# Fitting an antibody to a greasy patch among charges

How do you cover a hydrophobic patch when charges of both signs sit around it? That is the problem posed by this largely helical site on our target, a bacterial plasmid stabilization system protein. Every structure here is computed, and every verdict on binding comes from a prediction about the interface, not a measurement.

Our target: MKEIIFHPLAQQELDDAIGYYKTQDKAIALEFLNTVESSTNLLTRYPELGLKFRGSVRRLVISKFPYSLLYRLLDGEQIYILAIAHHKQKPNYWRKRK

Our starting antibody Fv: VH: QITLKESGPTLVKPTQTLTLTCTFSGFQLITGYSYISWIRQPPGKALEWLALIYYDDKKRNNPSLKSRLTVTKDTSKNQVVLTMTNMDPVDTATYYCARAFDKFDFFYWGQGTLVTVSS VL: DIQMTQSPSSLSTSVGDRVTITCRASQGISNKLAWYQQKPGKAPKLLIYEASKLQSGVASRFSGSGSGTDFTFTISSLQPEDVATYFCQQSYSNPATFGQGTKLEIK

Computed backbone of the complex, before any changes:
């Protein structure tokens, strides 16, 4: 299984989204987290599941929620999550993330 | 399909060290909102929370048992390991691992494993 | 540690009856109270979180109420499959603590 690594800003986006949904209902927040985790687990088995998006970055849409995983495949069987991007974010807002 | 399963010895002699493994699937530990806890239930008694571990290896132990408990994880294997030293017959219990969300709400539980401590 | 005192310790009643179980915390815990169902040989199942919120997939006959120190769990119409032990648990502070349980049986 490939290892999942989060960019610090992607980690912050994950935590911010969970916090947002938690203000509505803790169960919705848990469903969001479970969906993100299910998606990252799929990537450990199928690293190329996300469509090519820009350069080496791939995009996988998260079901039921208006977010996508933006990620890169690294040497050593690692999957680097650059962003958990809300679909209403400005295009390319993540482009400086390394 | 989120699952957790406890494994390890079912019989331990007094003074021995217990090592239990929680193997989980269907999720990974990726945020501070979720963690794995160990919880035990002596026969006929209330559940007792033992320890927890987060994705970043932050840990907490029940203060009444903290010197006896070590919790670790292996992210590559989706495993959390509980070690409990100096076992005594009063430690006979069913041991569960559970996934918590936001503080202490335990939404997912393993089926539990009974550990008997006797000579 | 926050002590959780649950009553009654056991209850025997008939199918269709309303069941009420209470839980008292030794200090205020806001609404941070969960209720679990545990059948013999099985792990606890979360029914209610935050005192009154029903977990997904849980039957609507189960409900919870209360805040502060006094909490109530209700089954509006008991069904045969509800035979189990029911526990409260405070989710307010470390360490998490559980009530002793209420064993529910059918006459």
């Amino acid at each position: 299984m490939k290892e999942i690594i989060f960019h610090p800003l992607a980690q912050q986006e994950l935590d911010d989204a969970i916090g947002y949904y938690k203000t509505q209902d803790k169960a919705i927040a848990l469903e969001f987290l479970n969906t993100v985790e299910s998606s990252t687990n799929l990537l450990t088995r199928y690293p190329e599941l996300g469509l090519k998006f820009r350069g080496s970055v791939r995009r996988l849409v998260i079901s039921k929620f208006p977010y996508s995983l933006l990620y890169r495949l690294l040497d050593g069987e690692q999957i680097y999550i650059l962003a958990i991007a809300h679909h209403k974010q400005k295009p390319n807002y993540w482009r400086k993330r390394k | 399909q989120i699952t957790l399963k406890e494994s390890g010895p079912t019989l331990v002699k007094p003074t021995q060290t217990l090592t239990l493994t929680c193997t989980f699937s269907g999720f990974q530990l990726i945020t501070g909102y979720s963690y794995i806890s160990w919880i035990r239930q002596p026969p006929g008694k209330a559940l007792e929370w033992l320890a927890l571990i987060y994705y970043d290896d932050k840990k907490r132990n029940n203060p009444s048992l903290k010197s006896r408990l070590t919790v670790t994880k292996d992210t590559s294997k989706n495993q959390v390991v509980l070690t409990m030293t100096n076992m005594d017959p009063v430690d006979t219990a069913t041991y569960y691992c559970a996934r918590a969300f936001d503080k202490f709400d335990f939404f997912y539980w393993g089926q539990g494993t009974l550990v008997t401590v006797s000579s | 540690d926050i002590q959780m005192t649950q009553s009654p310790s056991s209850l025997s009643t008939s199918v269709g009856d309303r069941v009420t179980i209470t839980c008292r915390a030794s200090q205020g815990i806001s609404n941070k109270l969960a209720w679990y169902q545990q059948k013999p040989g099985k792990a606890p199942k979360l029914l209610i979180y935050e005192a009154s919120k029903l977990q997904s997939g849980v039957a609507s006959r189960f409900s919870g109420s209360g805040s502060g120190t006094d909490f109530t769990f209700t089954i509006s119409s008991l069904q045969p499959e509800d035979v189990a032990t029911y526990f409260c648990q405070q989710s307010y502070s470390n360490p998490a603590t559980f009530g002793q349980g209420t064993k529910l049986e059918i006459k």

H: and L: mark the antibody's heavy and light chains, each numbered sequentially; target residues have no prefix. Each candidate is built on the best design so far and compared with it.

## H:D105E

We begin in CDR-H3, lengthening an aspartate that forms a salt bridge with K26. The mutation is predicted to be advantageous, and we keep it. The bridge remains, and L:E50 now also rests against K26, although H:Y108 loses its hydrogen bond to N34. Glutamate's extra reach may suit the lysine better.

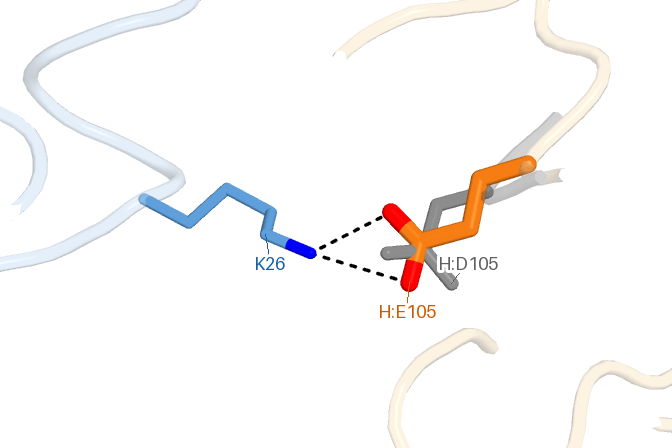
H:D105E beside K26, with the old side chain gray, the new one orange and the target blue. In every panel, a dashed line is a polar contact in that particular model; the text goes by what most predictions agree on, which may be fewer bonds.

## H:F101Q

Nearby, glutamine replaces a ring lying against I18, K26, A29, L30 and L33. The modelled interaction gets much weaker. Of those partners only L30 remains, suggesting that a polar amide cannot replace a broad ring on this mostly nonpolar surface.

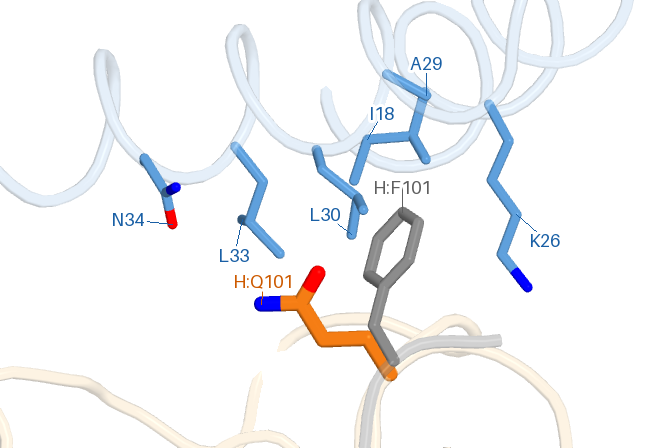
H:F101Q among I18, K26, A29, L30 and L33.

## H:Y54K

In CDR-H2, a tyrosine with no lasting target contact becomes lysine. The change is predicted to be tolerated, but candidates that merely tie are not carried forward. Lysine finds no partner either, which probably explains the indifference.

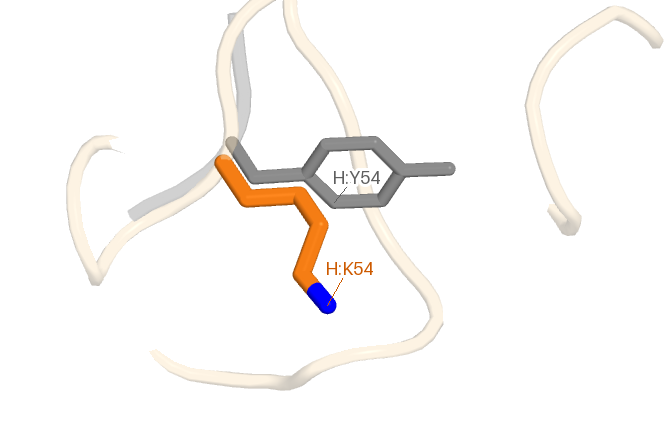
H:Y54K, with no target residue near enough to draw.

## H:Q28F and H:S34V

Now take two CDR-H1 mutations together. H:Q28 touches I4, while H:S34 has no regular partner. This candidate is superior by the score, so both mutations stay. Phenylalanine keeps the I4 contact, and valine just grazes L33. Nonpolar side chains plausibly suit these neighbours, but we cannot divide the credit.

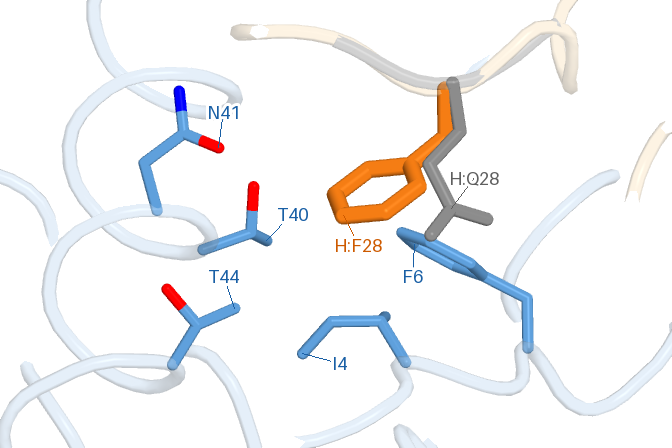
H:Q28F near I4, F6, T40, N41 and T44.

## H:T31K

In the same loop, H:T31 sits against L14 and I18 and hydrogen-bonds to D15. What does lysine do here? It gives a far poorer predicted binder. Lysine only brushes D15, and the backbone hydrogen bonds from H:I30 to Q11 and H:G32 to D15 disappear. Despite its complementary charge, the long side chain seems to unseat the loop.

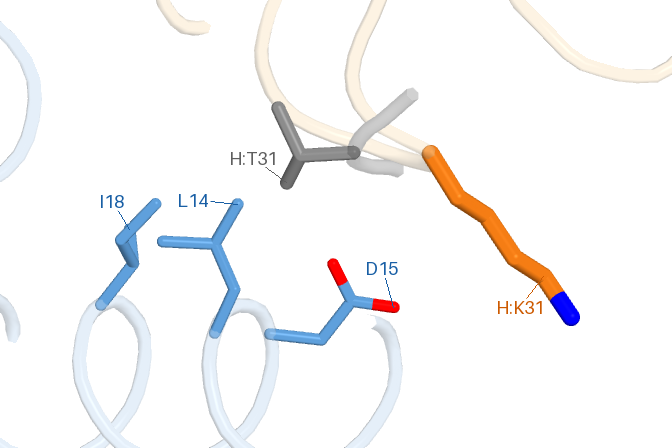
H:T31K beside L14, D15 and I18.

## H:I30Y and L:Y49F

H:I30 contacts F6 and L14, with its backbone bonded to Q11, while the framework residue L:Y49 leans on K26. With tyrosine and phenylalanine in their respective places, predicted binding is essentially unchanged.

Yet H:Y30 adds I4 and a hydrogen bond to T40, and L:F49 adds A27 and L30. Losses, including that backbone bond, may cancel the gains. We keep neither mutation.

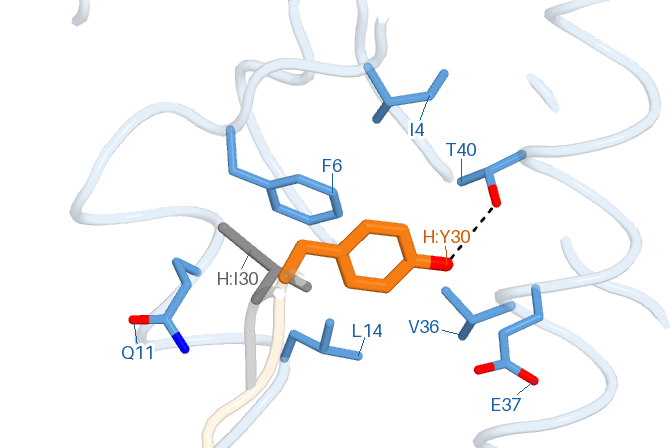
H:I30Y among I4, F6, Q11, L14 and T40.

## H:T31H

We return to the threonine touching L14, D15 and I18, this time with histidine. The modelled interaction holds steady, so threonine stays. The ring lies against those residues and L33, without the hydrogen bond to D15. Unlike lysine, it preserves the neighbouring backbone bonds, which may be why it is accommodated.

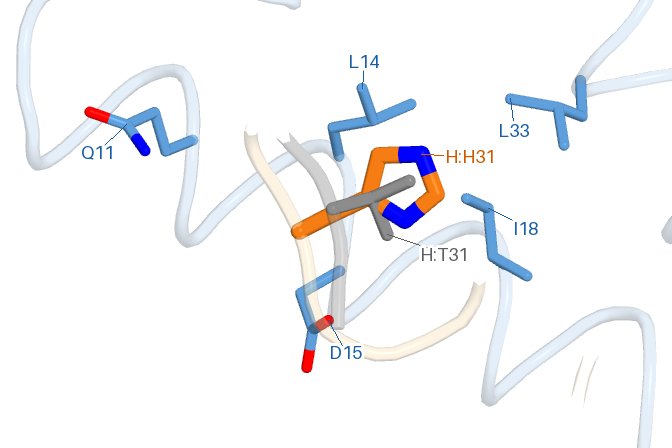
H:T31H with Q11, L14, D15, I18 and L33.

## H:Y33N, H:R99V and H:F107I

Here three side chains shrink. In CDR-H1, H:Y33 covers D15, I18, G19 and K22; in CDR-H3, H:R99 pairs with E37 and H:F107 touches L30. The combination is predicted to be severely damaging. No reliable bound arrangement emerges, so we cannot read new contacts. Removing two rings and a salt bridge is a plausible cause, but no single mutation can take the blame.

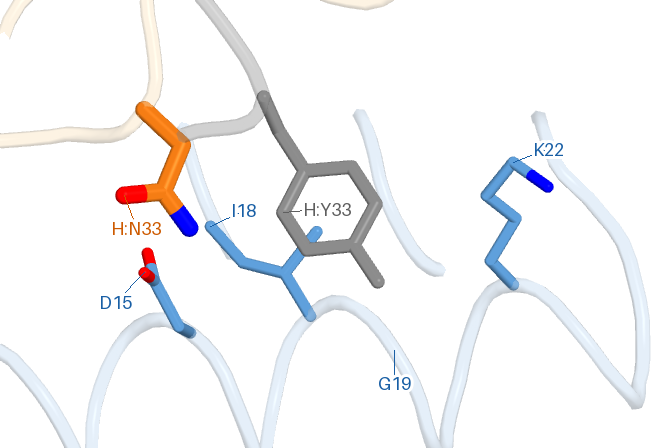
H:Y33N, laid onto the earlier design's pose, beside D15, I18, G19 and K22.

## H:A100S and L:K53S

Serines replace H:A100, which makes no consistent target contact, and L:K53 in CDR-L2, which forms a salt bridge with D25. The candidate is level by the score and is set aside. Neither serine engages the target. The lost bridge appears dispensable, perhaps because water competes for these charges.

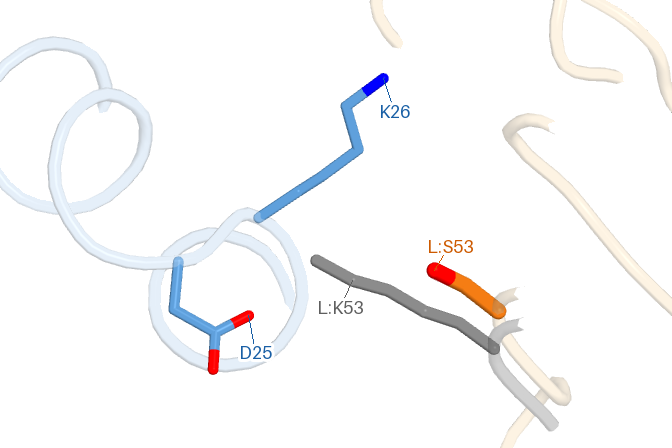
L:K53S near D25 and K26.

## H:Y33F and L:K53F

Next, phenylalanine replaces both that bridging lysine and the tyrosine covering D15, I18, G19 and K22. The pair is predicted to be tolerated, with no gain to carry forward. The D25 bridge goes again, while H:F33 retains all the tyrosine's partners. The ring apparently matters more than its hydroxyl.

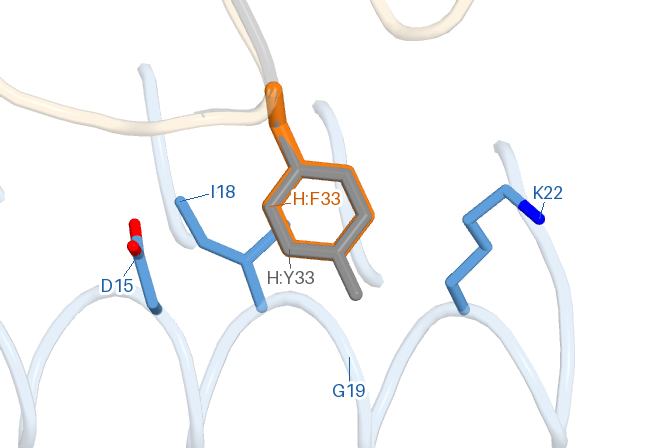
H:Y33F against D15, I18, G19 and K22.

## H:T31S, H:Y54R and H:R60L

This candidate trims the threonine contacting L14, D15 and I18, and changes two CDR-H2 residues that lack stable target contacts. The modelled interaction gets stronger, and all three mutations join the best design so far.

Serine keeps the D15 hydrogen bond but releases L14 and I18, while H:F28 gains T44 and H:F101 gains K22. A smaller residue may let the loop settle. The CDR-H2 pair still has no persistent partner, though it could contribute indirectly.

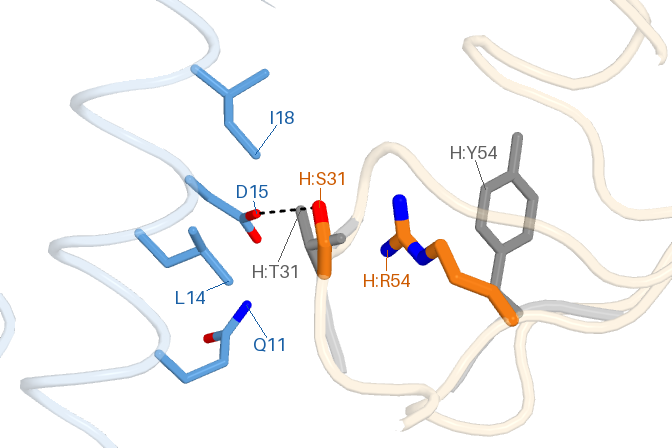
H:T31S and H:Y54R, shown with Q11, L14, D15 and I18.

## H:S31M, H:Y108L and L:E50D

Now we replace the serine bonded to D15, a CDR-H3 tyrosine skimming N34, and a CDR-L2 glutamate that lies against K26 and pairs with its charge. The result is far inferior by the score.

Methionine reaches L14, L33, V36 and E37 but gives up D15. Leucine makes no lasting contact, and aspartate retains only the salt bridge. Elsewhere, H:Y55 loses its hydrogen bond to Q11, and H:D102 its bridge to K26. The polar losses probably outweigh the new packing, whichever mutations cause them.

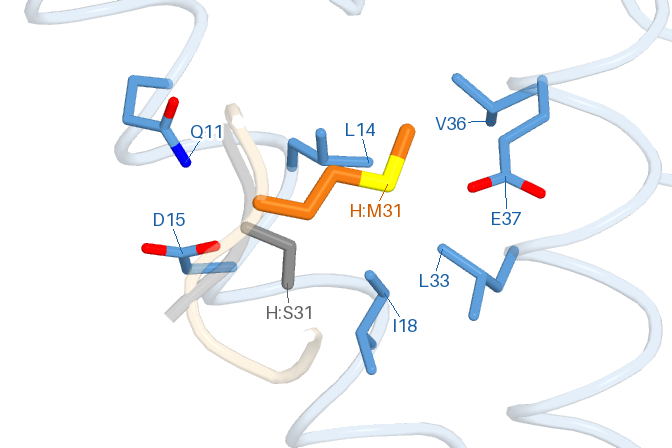
H:S31M among L14, D15, L33, V36 and E37.

## H:G26R

This CDR-H1 glycine hydrogen-bonds to N41 through its backbone. With arginine, we get an equivalent predicted binder, so glycine stays. The bond survives, presumably because it needs no particular side chain.

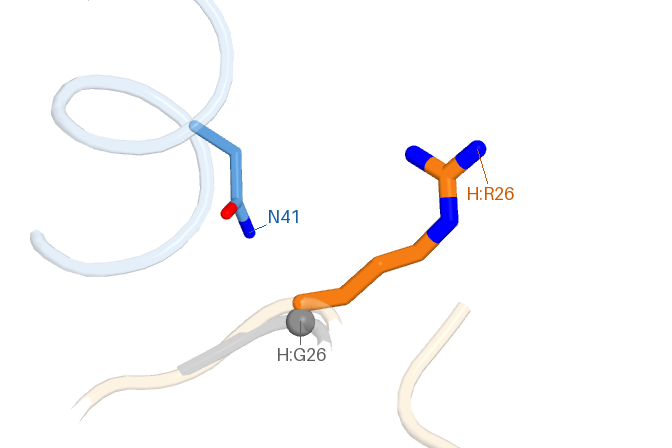
H:G26R beside N41.

## H:I30V and H:G32S

H:I30 touches F6 and bonds to Q11 through its backbone, as H:G32 does to D15. Substituting valine and serine leaves the modelled interaction about as strong, and neither is adopted. Those contacts persist, valine also rests on Q11, and serine adds a hydrogen bond to D15. That bond may only repay the cost of shedding water.

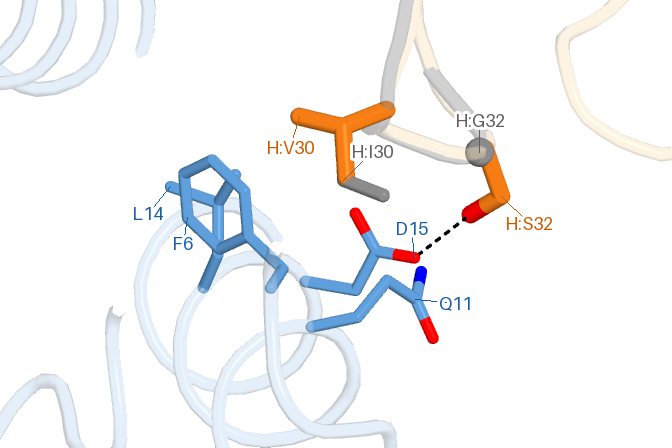
H:I30V and H:G32S with F6, Q11, L14 and D15.

## H:I30N and H:Y55S

The same isoleucine, beside F6 and Q11, becomes asparagine, while serine replaces a CDR-H2 tyrosine that lies against Q11 and hydrogen-bonds to it. This is a poorer predicted binder. Asparagine preserves the isoleucine's contacts, but serine hardly reaches Q11. That loss is a likely cause, although placing a polar amide against F6 may also cost something.

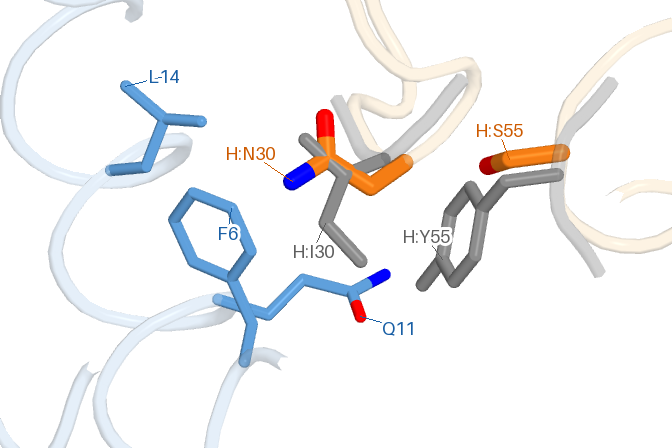
H:I30N and H:Y55S near F6, Q11 and L14.

## What this target wants

Our best design overall carries H:Q28F, H:T31S, H:S34V, H:Y54R, H:R60L and H:D105E, and it is a far better predicted binder than the start, with a confidently modelled interface.

Its sequence: VH: QITLKESGPTLVKPTQTLTLTCTFSGFFLISGYVYISWIRQPPGKALEWLALIRYDDKKLNNPSLKSRLTVTKDTSKNQVVLTMTNMDPVDTATYYCARAFDKFEFFYWGQGTLVTVSS VL: DIQMTQSPSSLSTSVGDRVTITCRASQGISNKLAWYQQKPGKAPKLLIYEASKLQSGVASRFSGSGSGTDFTFTISSLQPEDVATYFCQQSYSNPATFGQGTKLEIK

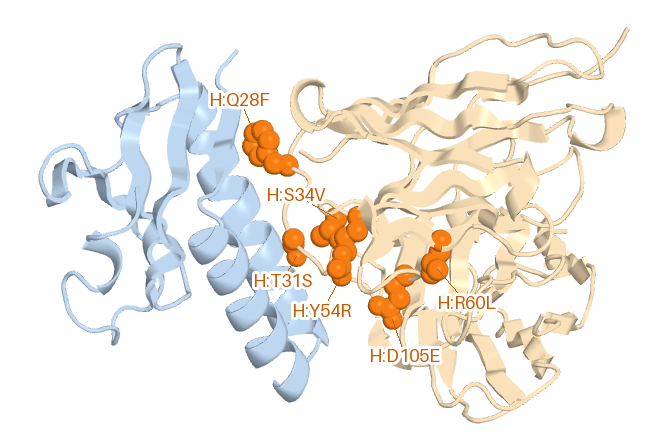
The final complex, with the target pale blue, the binder pale orange and the mutated side chains as orange spheres.

So how do we cover this patch? The predictions favor aromatic rings on its nonpolar surfaces: H:F101 over I18, L30 and L33, tyrosine or phenylalanine at H:33, and, with less direct evidence, H:F28 on I4 and H:F107 on L30. Around them, the favored design matches charges, with H:D102, H:E105 and L:E50 at K26, and H:R99 at E37.

They also favor a CDR-H1 backbone bonded to Q11 and D15, supported by a small hydroxyl residue at H:31 and tyrosine at H:55. Histidine is tolerated at H:31, but the predictions argue against long, flexible side chains there, and against trading the central rings for smaller polar groups. Extra contacts alone are no assurance of a better predicted binder, especially when existing hydrogen bonds are the price.